The target is bacterial uL29, a small protein of the large ribosomal subunit. The site lies mostly on its helices, where acidic and basic side chains surround a few hydrophobic ones, and extends into a connecting loop.

Target sequence: MKPNEVREKSVDELTKMRGEMEEEIFRLRFRKNSGQLKQTANIKKVRRDLARVNTILNQKMAAGKETR

Starting antibody Fv: VH: EVQLQQSGAELVKPGSSVKISCKTSGDTSNKYKMNWVKQSHGKSLEWIGNINTKYDFVRYNQKFKGKATLTVDKSSSTAYIQLNSLTSEDSAVYYCARSGPSDDPDLGHTMIYWGQGTTLTVSS VL: DIVMTQSPASLSASVGDTVTITCRASEFIDDDLTWYQQKQGGSPQLLVYAASNLADAVPSRFSGSGSGTQFSLKINRLQPEDFGTYYCQHLSFLSGAFGGGTKLEIK

A model of the two together, with the target as the first chain:
Amino acid sequence: MKPNEVREKSVDELTKMRGEMEEEIFRLRFRKNSGQLKQTANIKKVRRDLARVNTILNQKMAAGKETR
Amino acid sequence: EVQLQQSGAELVKPGSSVKISCKTSGDTSNKYKMNWVKQSHGKSLEWIGNINTKYDFVRYNQKFKGKATLTVDKSSSTAYIQLNSLTSEDSAVYYCARSGPSDDPDLGHTMIYWGQGTTLTVSS
Amino acid sequence: DIVMTQSPASLSASVGDTVTITCRASEFIDDDLTWYQQKQGGSPQLLVYAASNLADAVPSRFSGSGSGTQFSLKINRLQPEDFGTYYCQHLSFLSGAFGGGTKLEIK
């Protein structure tokens, strides 16, 4: 997910997306720990996207405080 | 037993809008993903998108962004797809399809329960 | 966007035959691959999830296999009720798509 695509989303949308990304990471970890998941590339992809969402969410919340 | 009941067939004119409903019975959980799937006559299935009712998060196939709007009314256990600016290319059977529990490692991304389908005909 | 390539597009076989349907993902999807069966006049129904797990009440003559990018559905000892169209499908947070379908016609 590109940073510009994330920036186009509202704080509300990003908060909802974060919840689903955390759920997806839990799902992939569970399958990895049970031996069902043989590759971890998708865990890393979701983690990178989550980190980007958290960064931009923090930036939007800081910008909103500054402009009010 | 979970069952999905869709609203009836629609015959509409180009340029109009339609809203198709999908009511769940047999389970009051709000921790699932409701998917919508299009099947044009003689063609494959296309994933339109889903709504995760646990997080109220909507995902769209890019092809259907701007065409489809997915919502859910949790109090009535009813999901909706609204289709706008209809053309003959929108004529299809539309299915709702519900996942297992959204956090289930195996079933959270599957389509376990399917509605009966709603035929949409867009004709001039 | 992920592309799911399913083959063959159609298949004719006799009762008692064994058939194999394949599905290839354009990128790695681990085992996030689901098979659906759609009988004529009906809605799709879950057949196999997570590449190889049979859904409830699915006969053991069906089996799914594969991981990564290549997947197969095998049907042993075809029965008359197996007529219909079979779809592979990938869905995860990252991506989602259906294959083109395989129409299985019983001679």
């Amino acid at each position: 997910m590109k940073p510009n695509e994330v920036r186009e989303k509202s704080v509300d949308e990003l908060t909802k997306m974060r919840g689903e990304m955390e759920e997806e990471i839990f799902r992939l970890r569970f399958r990895k720990n049970s031996g069902q998941l043989k590759q971890t590339a998708n865990i890393k992809k979701v983690r990178r996207d989550l980190a980007r969402v958290n960064t931009i969410l923090n930036q939007k919340m800081a910008a909103g405080k500054e402009t009010r | 037993e979970v069952q999905l009941q869709q609203s009836g067939a629609e015959l509409v004119k180009p340029g109009s809008s339609v809203k198709i409903s999908c009511k769940t019975s047999g389970d009051t959980s709000n921790k699932y993903k409701m998917n919508w799937v299009k099947q044009s006559h003689g063609k494959s299935l296309e994933w339109i998108g889903n709504i995760n009712t646990k997080y109220d998060f909507v995902r769209y196939n890019q092809k259907f962004k701007g065409k489809a709007t997915l919502t859910v009314d949790k109090s009535s256990s009813t999901a909706y797809i609204q289709l706008n600016s209809l053309t003959s290319e929108d004529s299809a059977v539309y299915y709702c399809a519900r996942s297992g529990p959204s956090d289930d490692p195996d079933l959270g991304h599957t389509m376990i329960y399917w509605g009966q389908g709603t035929t949409l005909t867009v004709s001039s | 966007d992920i592309v799911m390539t399913q083959s063959p597009a159609s298949l004719s076989a006799s009762v008692g035959d064994t058939v194999t349907i394949t599905c290839r993902a354009s990128e790695f999807i681990d085992d996030d691959l689901t098979w659906y069966q759609q009988k004529q006049g009906g809605s799709p129904q879950l057949l196999v999830y997570a590449a190889s797990n049979l859904a409830d009440a699915v006969p053991s003559r069906f089996s799914g296999s594969g991981s990564g990018t290549q997947f197969s559905l095998k049907i042993n000892r075809l029965q008359p009720e197996d007529f219909g169209t079979y779809y592979c499908q990938h869905l995860s947070f990252l991506s989602g798509a259906f294959g083109g379908g395989t129409k299985l016609e019983i001679k």

All structures and binding effects described here are computed predictions, and none has been measured. Numbering is sequential along each chain. Antibody residues are marked heavy or light, and unmarked residues belong to the target.

The first trial combines heavy N52S, heavy S102M, heavy P105A and light D30A. Heavy N52 and heavy S102 hydrogen-bond to E23, heavy P105 meets R27 and F30, and light D30 touches L37 and N42. The variant ranks about the same, so the start remains the working design. The E23 bonds go, but heavy S52 bonds to E20 and heavy A105 adds a backbone bond with R31, so gains may offset losses.

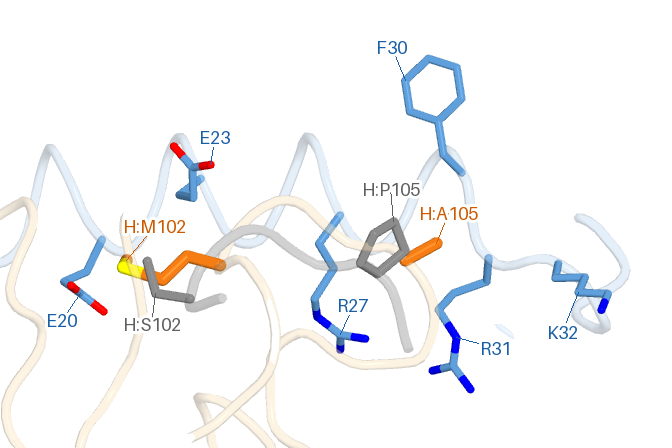
Heavy P105A and heavy S102M near E23, R27, F30 and R31, with old side chains gray, new ones orange and target residues blue. Throughout, dashed lines are the polar contacts of just the one model drawn; the text counts only contacts that most of the models share.

Next come heavy D106N and light F93K. The aspartate forms a salt bridge with R31, and the phenylalanine lies against E20, M21 and E24. The pair is predicted to be tolerated, without gain, and is not kept. Heavy N106 hydrogen-bonds to R31 and Q36, while light K93 only grazes E24 and light L94 loses its packing. New polar contacts elsewhere may compensate.

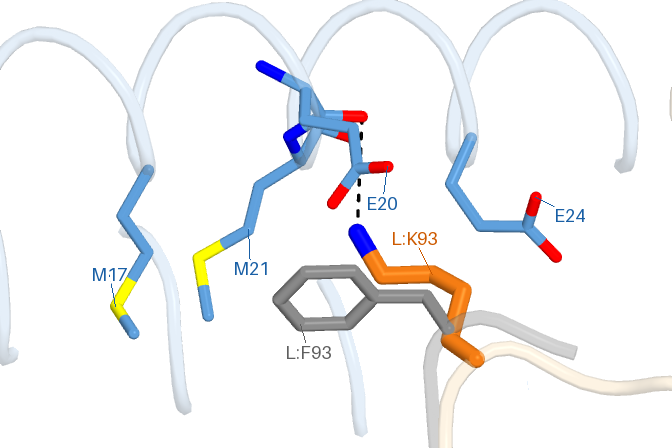
Light F93K beside M17, E20, M21 and E24.

The third trial pairs heavy F57Y, at a ring resting on K16, M17 and E20, with light S92D, at a serine just reaching E24 and R27. The predicted effect is neutral, and neither is retained. Heavy Y57 covers the same residues. Light D92 bonds to N42, but light D32 loses its salt bridges to R27 and R31, perhaps cancelling any benefit.

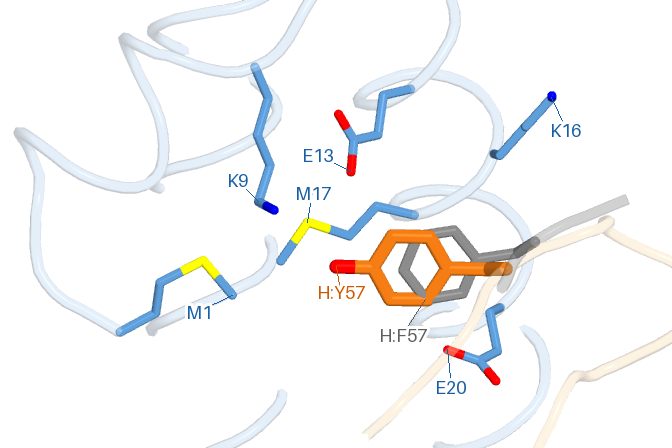
Heavy F57Y beside K16, M17 and E20.

Light L94Y, tried alone, changes a CDR-L3 leucine that sits against N42, K45 and V46. The result is expected to be a stronger binder and becomes the working design. The tyrosine keeps K45 and V46, gives up N42, and reaches D49 with both packing and a hydrogen bond. A long ring with a polar tip probably suits this partly greasy, partly charged helix face.

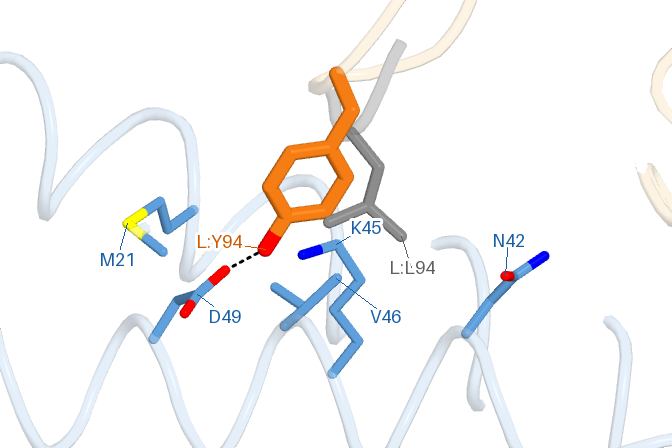
Light L94Y among N42, K45, V46 and D49.

In the fifth trial, light D30N replaces an aspartate that now touches L37 and bonds to the K38 backbone. The ranking hardly moves, and the aspartate stays. Asparagine preserves those contacts and also bonds to the Q39 backbone, which suggests that this loop can be held with or without a charge.

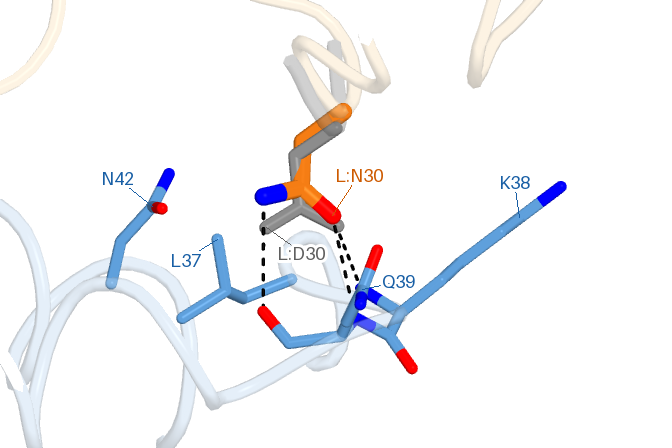
Light D30N beside L37, K38 and Q39.

Heavy F57Y is then combined with heavy S102G. The phenylalanine covers K16, M17 and E20, and the CDR-H3 serine bonds to E23. Together they are predicted to be advantageous, and both are carried forward. The tyrosine packs as before, the glycine scarcely reaches the target, and heavy K33 picks up a salt bridge to E23. Removing the serine may let its neighbours settle differently, but neither replacement is tested alone.

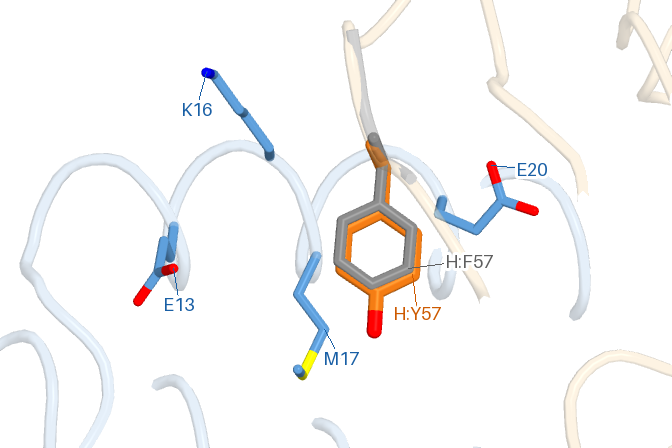
Heavy F57Y with E13, K16, M17 and E20.

Heavy K33D reverses the charge of a CDR-H1 lysine paired with E20 and E23. This variant ranks far worse and is dropped. No reliable pose emerges, so there are no new contacts to read. Repulsion between the aspartate and those glutamates is the likely cause.

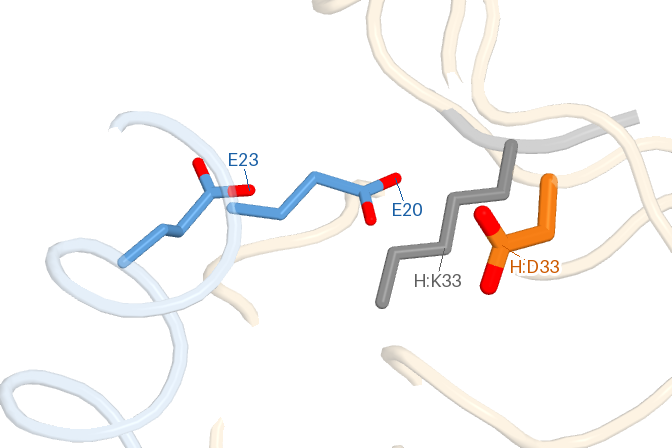
Heavy K33D with E20 and E23.

The eighth trial makes heavy Y57S, heavy D103R, light F28L and light D30T. The old residues rest, respectively, on the K16, M17 and E20 patch, on F26, on Q39 and on L37. The predicted effect is negative, and the set is discarded. Heavy S57 bonds to E20, heavy R103 finds no stable partner, light L28 only brushes Q39, and light T30 shifts to N42. Heavy K33 also loses its salt bridges. Reduced packing and charge pairing could both contribute.

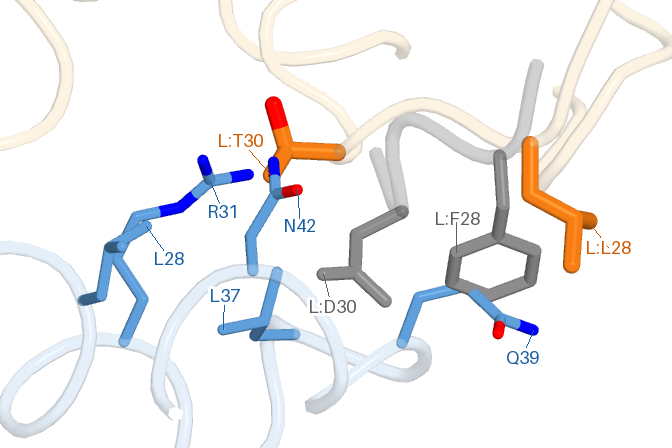
Light D30T and light F28L near L37, Q39 and N42, with the old binder laid onto the new pose.

Heavy Y55H arrives with light D30N, light D32E and light F93I. Beforehand, heavy Y55 lies on G19 and E23, light D30 touches L37, light D32 pairs with R27, and light F93 covers M17, E20, M21 and E24. The combination ranks better and becomes the working design. Heavy H55 hydrogen-bonds to E23 and the G19 backbone, and light N30 to the backbone of K38 and Q39. Light E32 keeps the R27 bridge while leaning on R31, and light I93 sits against E24 and V46. Heavy R59 gains a bridge to E20 as heavy K33 loses its bridge to E23. A better polar fit is plausible, though the credit cannot be divided, and light D30N alone was neutral earlier.

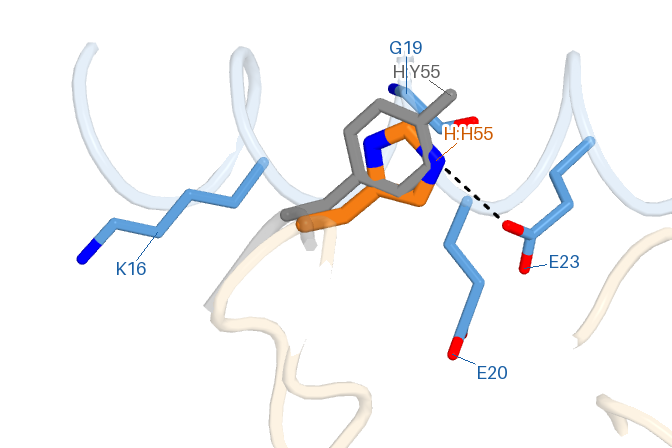
Heavy Y55H beside G19, E20 and E23.

The tenth trial, light E32I with light Y94Q, alters the glutamate at R27 and R31 and the tyrosine on K45, V46 and D49. The variant is expected to be a much weaker binder and is set aside. Isoleucine cannot form the R27 salt bridge, and glutamine retains only the K45 contact. Loosening two separate patches at once probably explains the size of the drop.

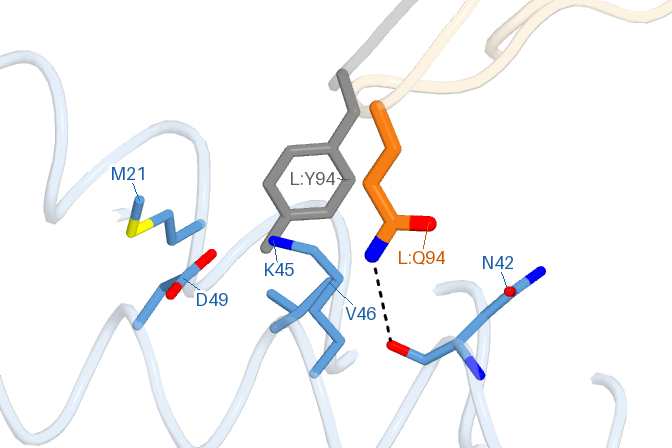
Light Y94Q near K45, V46 and D49.

Heavy K54D and heavy G102Y both change residues that only skim E23. They are predicted to be damaging and are not adopted. Heavy Y102 does pack against E23, but heavy D54 puts a negative charge beside it, and heavy H55 loses its hold on G19 and its packing on E23. Repulsion, crowding or both may be responsible.

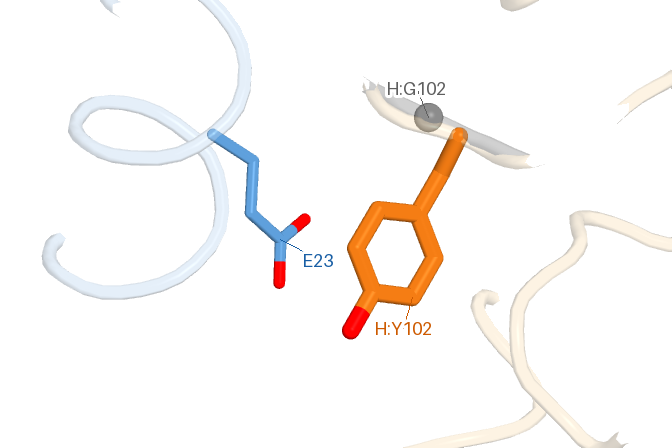
Heavy G102Y beside E23.

In the twelfth trial, heavy Y57M replaces the ring on K16, M17 and E20, and heavy D103S the aspartate on F26. The pair ranks worse, leaving the working design unchanged. Methionine covers the same patch and serine touches E23 and F26, so the local contacts offer little explanation. The cost may lie in the hydrogen bonds lost from heavy N52 to E23 and from heavy H55 to G19.

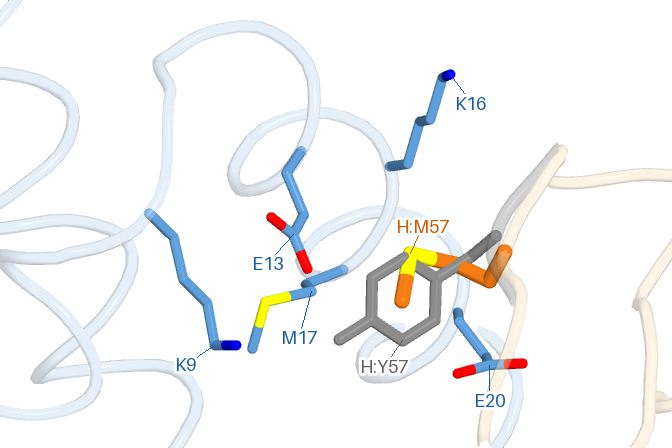
Heavy Y57M near K16, M17 and E20.

Heavy R59Q removes a CDR-H2 arginine that lies against E20 and forms a salt bridge with it. The replacement is predicted to be tolerated but brings no gain, so arginine stays. Glutamine makes no lasting contact, while heavy K54 gains a bridge to E23, which may make up the difference.

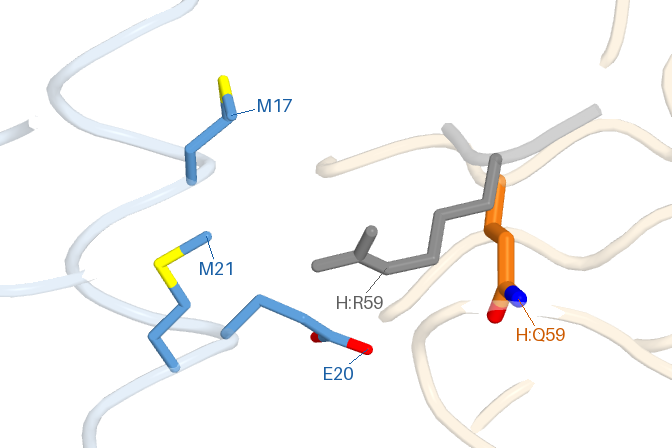
Heavy R59Q near M17, E20 and M21.

Light E32Y changes only the glutamate that pairs with R27 and leans on R31. Here the predicted effect is negative, and glutamate is retained. The tyrosine packs against R27 and L28, but the salt bridge is gone, as is the bond from heavy D106 to Q36. Beside these arginines, ring packing seems a poor substitute for charge.

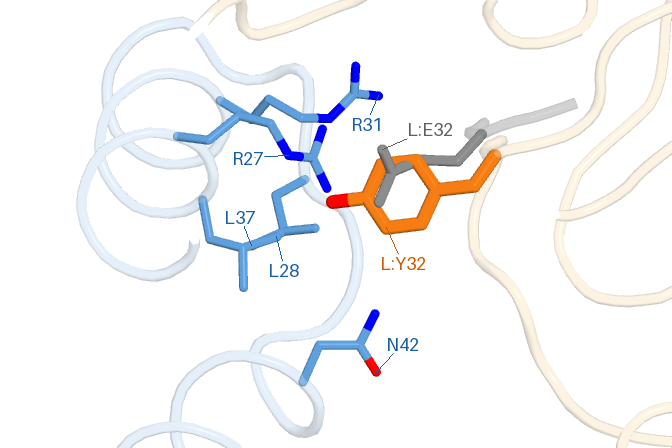
Light E32Y among R27, L28 and R31.

The fifteenth trial joins heavy K54D, at the lysine skimming E23, to light Y94E, at the tyrosine on K45, V46 and D49. This design is expected to be a weaker binder and is not kept. Light E94 forms a salt bridge with K45 but sits close to D49, and heavy D54 again lies near E23. Like charges and the missing ring probably outweigh the new bridge.

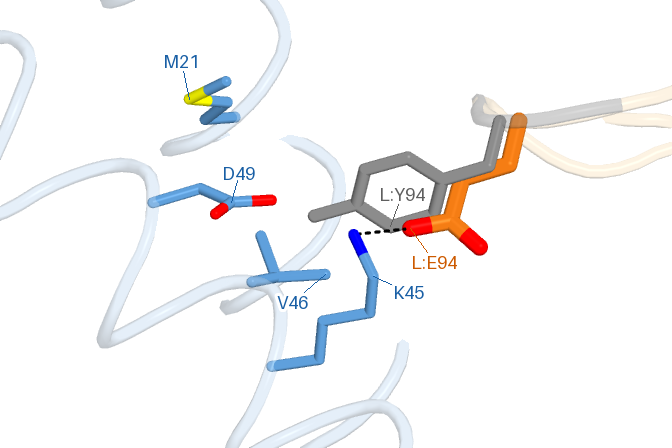
Light Y94E beside K45, V46 and D49.

Another trial combines heavy K54F, heavy Y57F, light D31N and light Y94L. Heavy K54 is at the edge of E23, heavy Y57 covers K16, M17 and E20, light D31 pairs with R31, and light Y94 spans K45, V46 and D49. The set is predicted to be severely damaging and is rejected. Without a trustworthy pose, contacts cannot explain the result. Undoing both adopted tyrosines and removing a charged partner of R31 may each contribute.

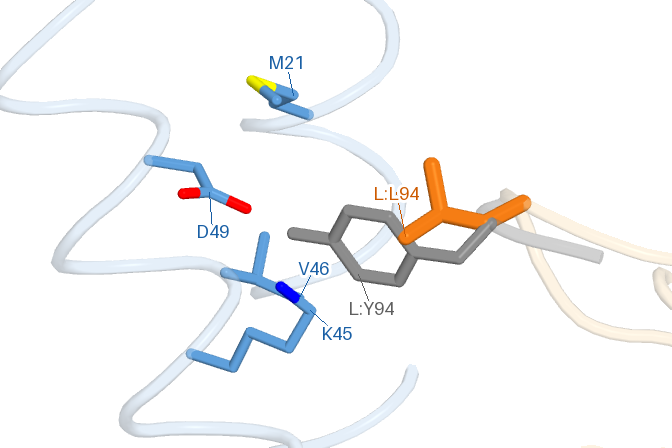
Light Y94L near K45, V46 and D49, with the variant laid onto the earlier design's pose.

The seventeenth trial makes heavy G102Y, heavy I112V, light N30D and light E32D. Heavy G102 grazes E23 and R27, heavy I112 has no steady partner, light N30 holds the loop from L37 to Q39, and light E32 engages R27 and R31. The variant ranks far worse and is dropped. Light D30 keeps the loop contacts, heavy V112 still finds no partner, and light D32 keeps R27 but loses R31. Heavy Y102 presses on E23, and heavy H55 again loses its bond to G19. The bulky ring may disturb CDR-H2, though its effect is never isolated.

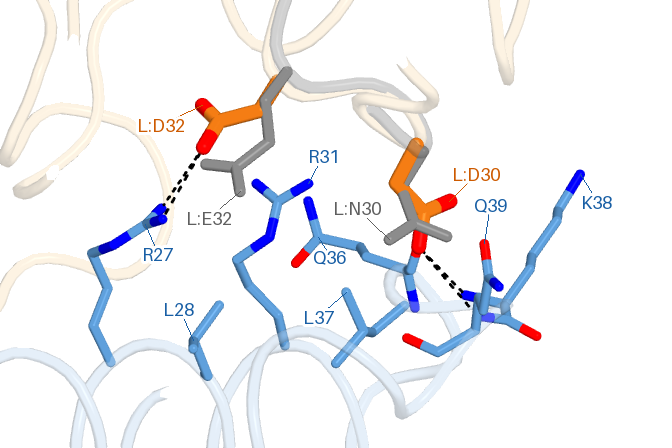
Light N30D and light E32D near R27, R31, L37, K38 and Q39.

The best design overall is therefore the one from the ninth trial, which is expected to be a much stronger binder than the start and has a confidently predicted interface. It carries heavy Y55H, heavy F57Y, heavy S102G, light D30N, light D32E, light F93I and light L94Y.

Final sequence: VH: EVQLQQSGAELVKPGSSVKISCKTSGDTSNKYKMNWVKQSHGKSLEWIGNINTKHDYVRYNQKFKGKATLTVDKSSSTAYIQLNSLTSEDSAVYYCARSGPGDDPDLGHTMIYWGQGTTLTVSS VL: DIVMTQSPASLSASVGDTVTITCRASEFINDELTWYQQKQGGSPQLLVYAASNLADAVPSRFSGSGSGTQFSLKINRLQPEDFGTYYCQHLSIYSGAFGGGTKLEIK

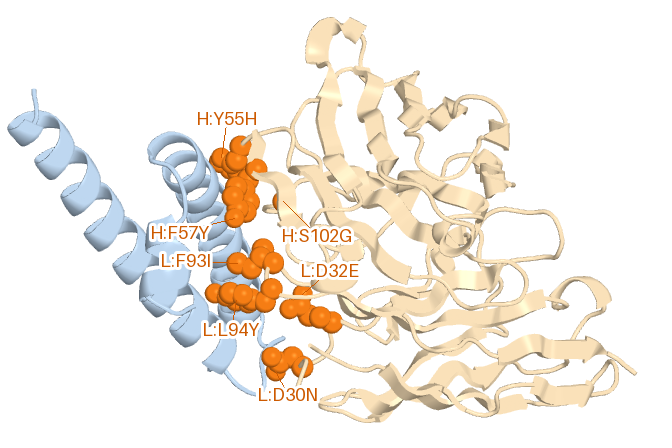
The whole final complex, with the target pale blue, the binder pale orange and side chains that differ from the start as orange spheres.

The predictions favor a binder that matches the target's charges patch by patch. Around acidic E20 and E23, that means hydrogen-bonding side chains at heavy 52 and heavy 55, with an aromatic ring at heavy 57 over K16 and M17. Glycine at heavy 102 belongs to a favorable pair, whereas tyrosine there appears only in variants that rank worse. Aspartate is best avoided at heavy 33 and probably at heavy 54, although the heavy R59 salt bridge appears dispensable.

Around basic R27 and R31, the favored design presents acids at heavy 106, light 31 and light 32. The evidence is clearest for light E32, where tyrosine alone ranks worse. Light 30 accepts aspartate or asparagine against the loop backbone. At K45, V46 and D49, the predictions favor tyrosine at light 94, the only gain traced to a single replacement: its ring packs against the helix while its hydroxyl offers a hydrogen bond without bringing a negative charge near D49.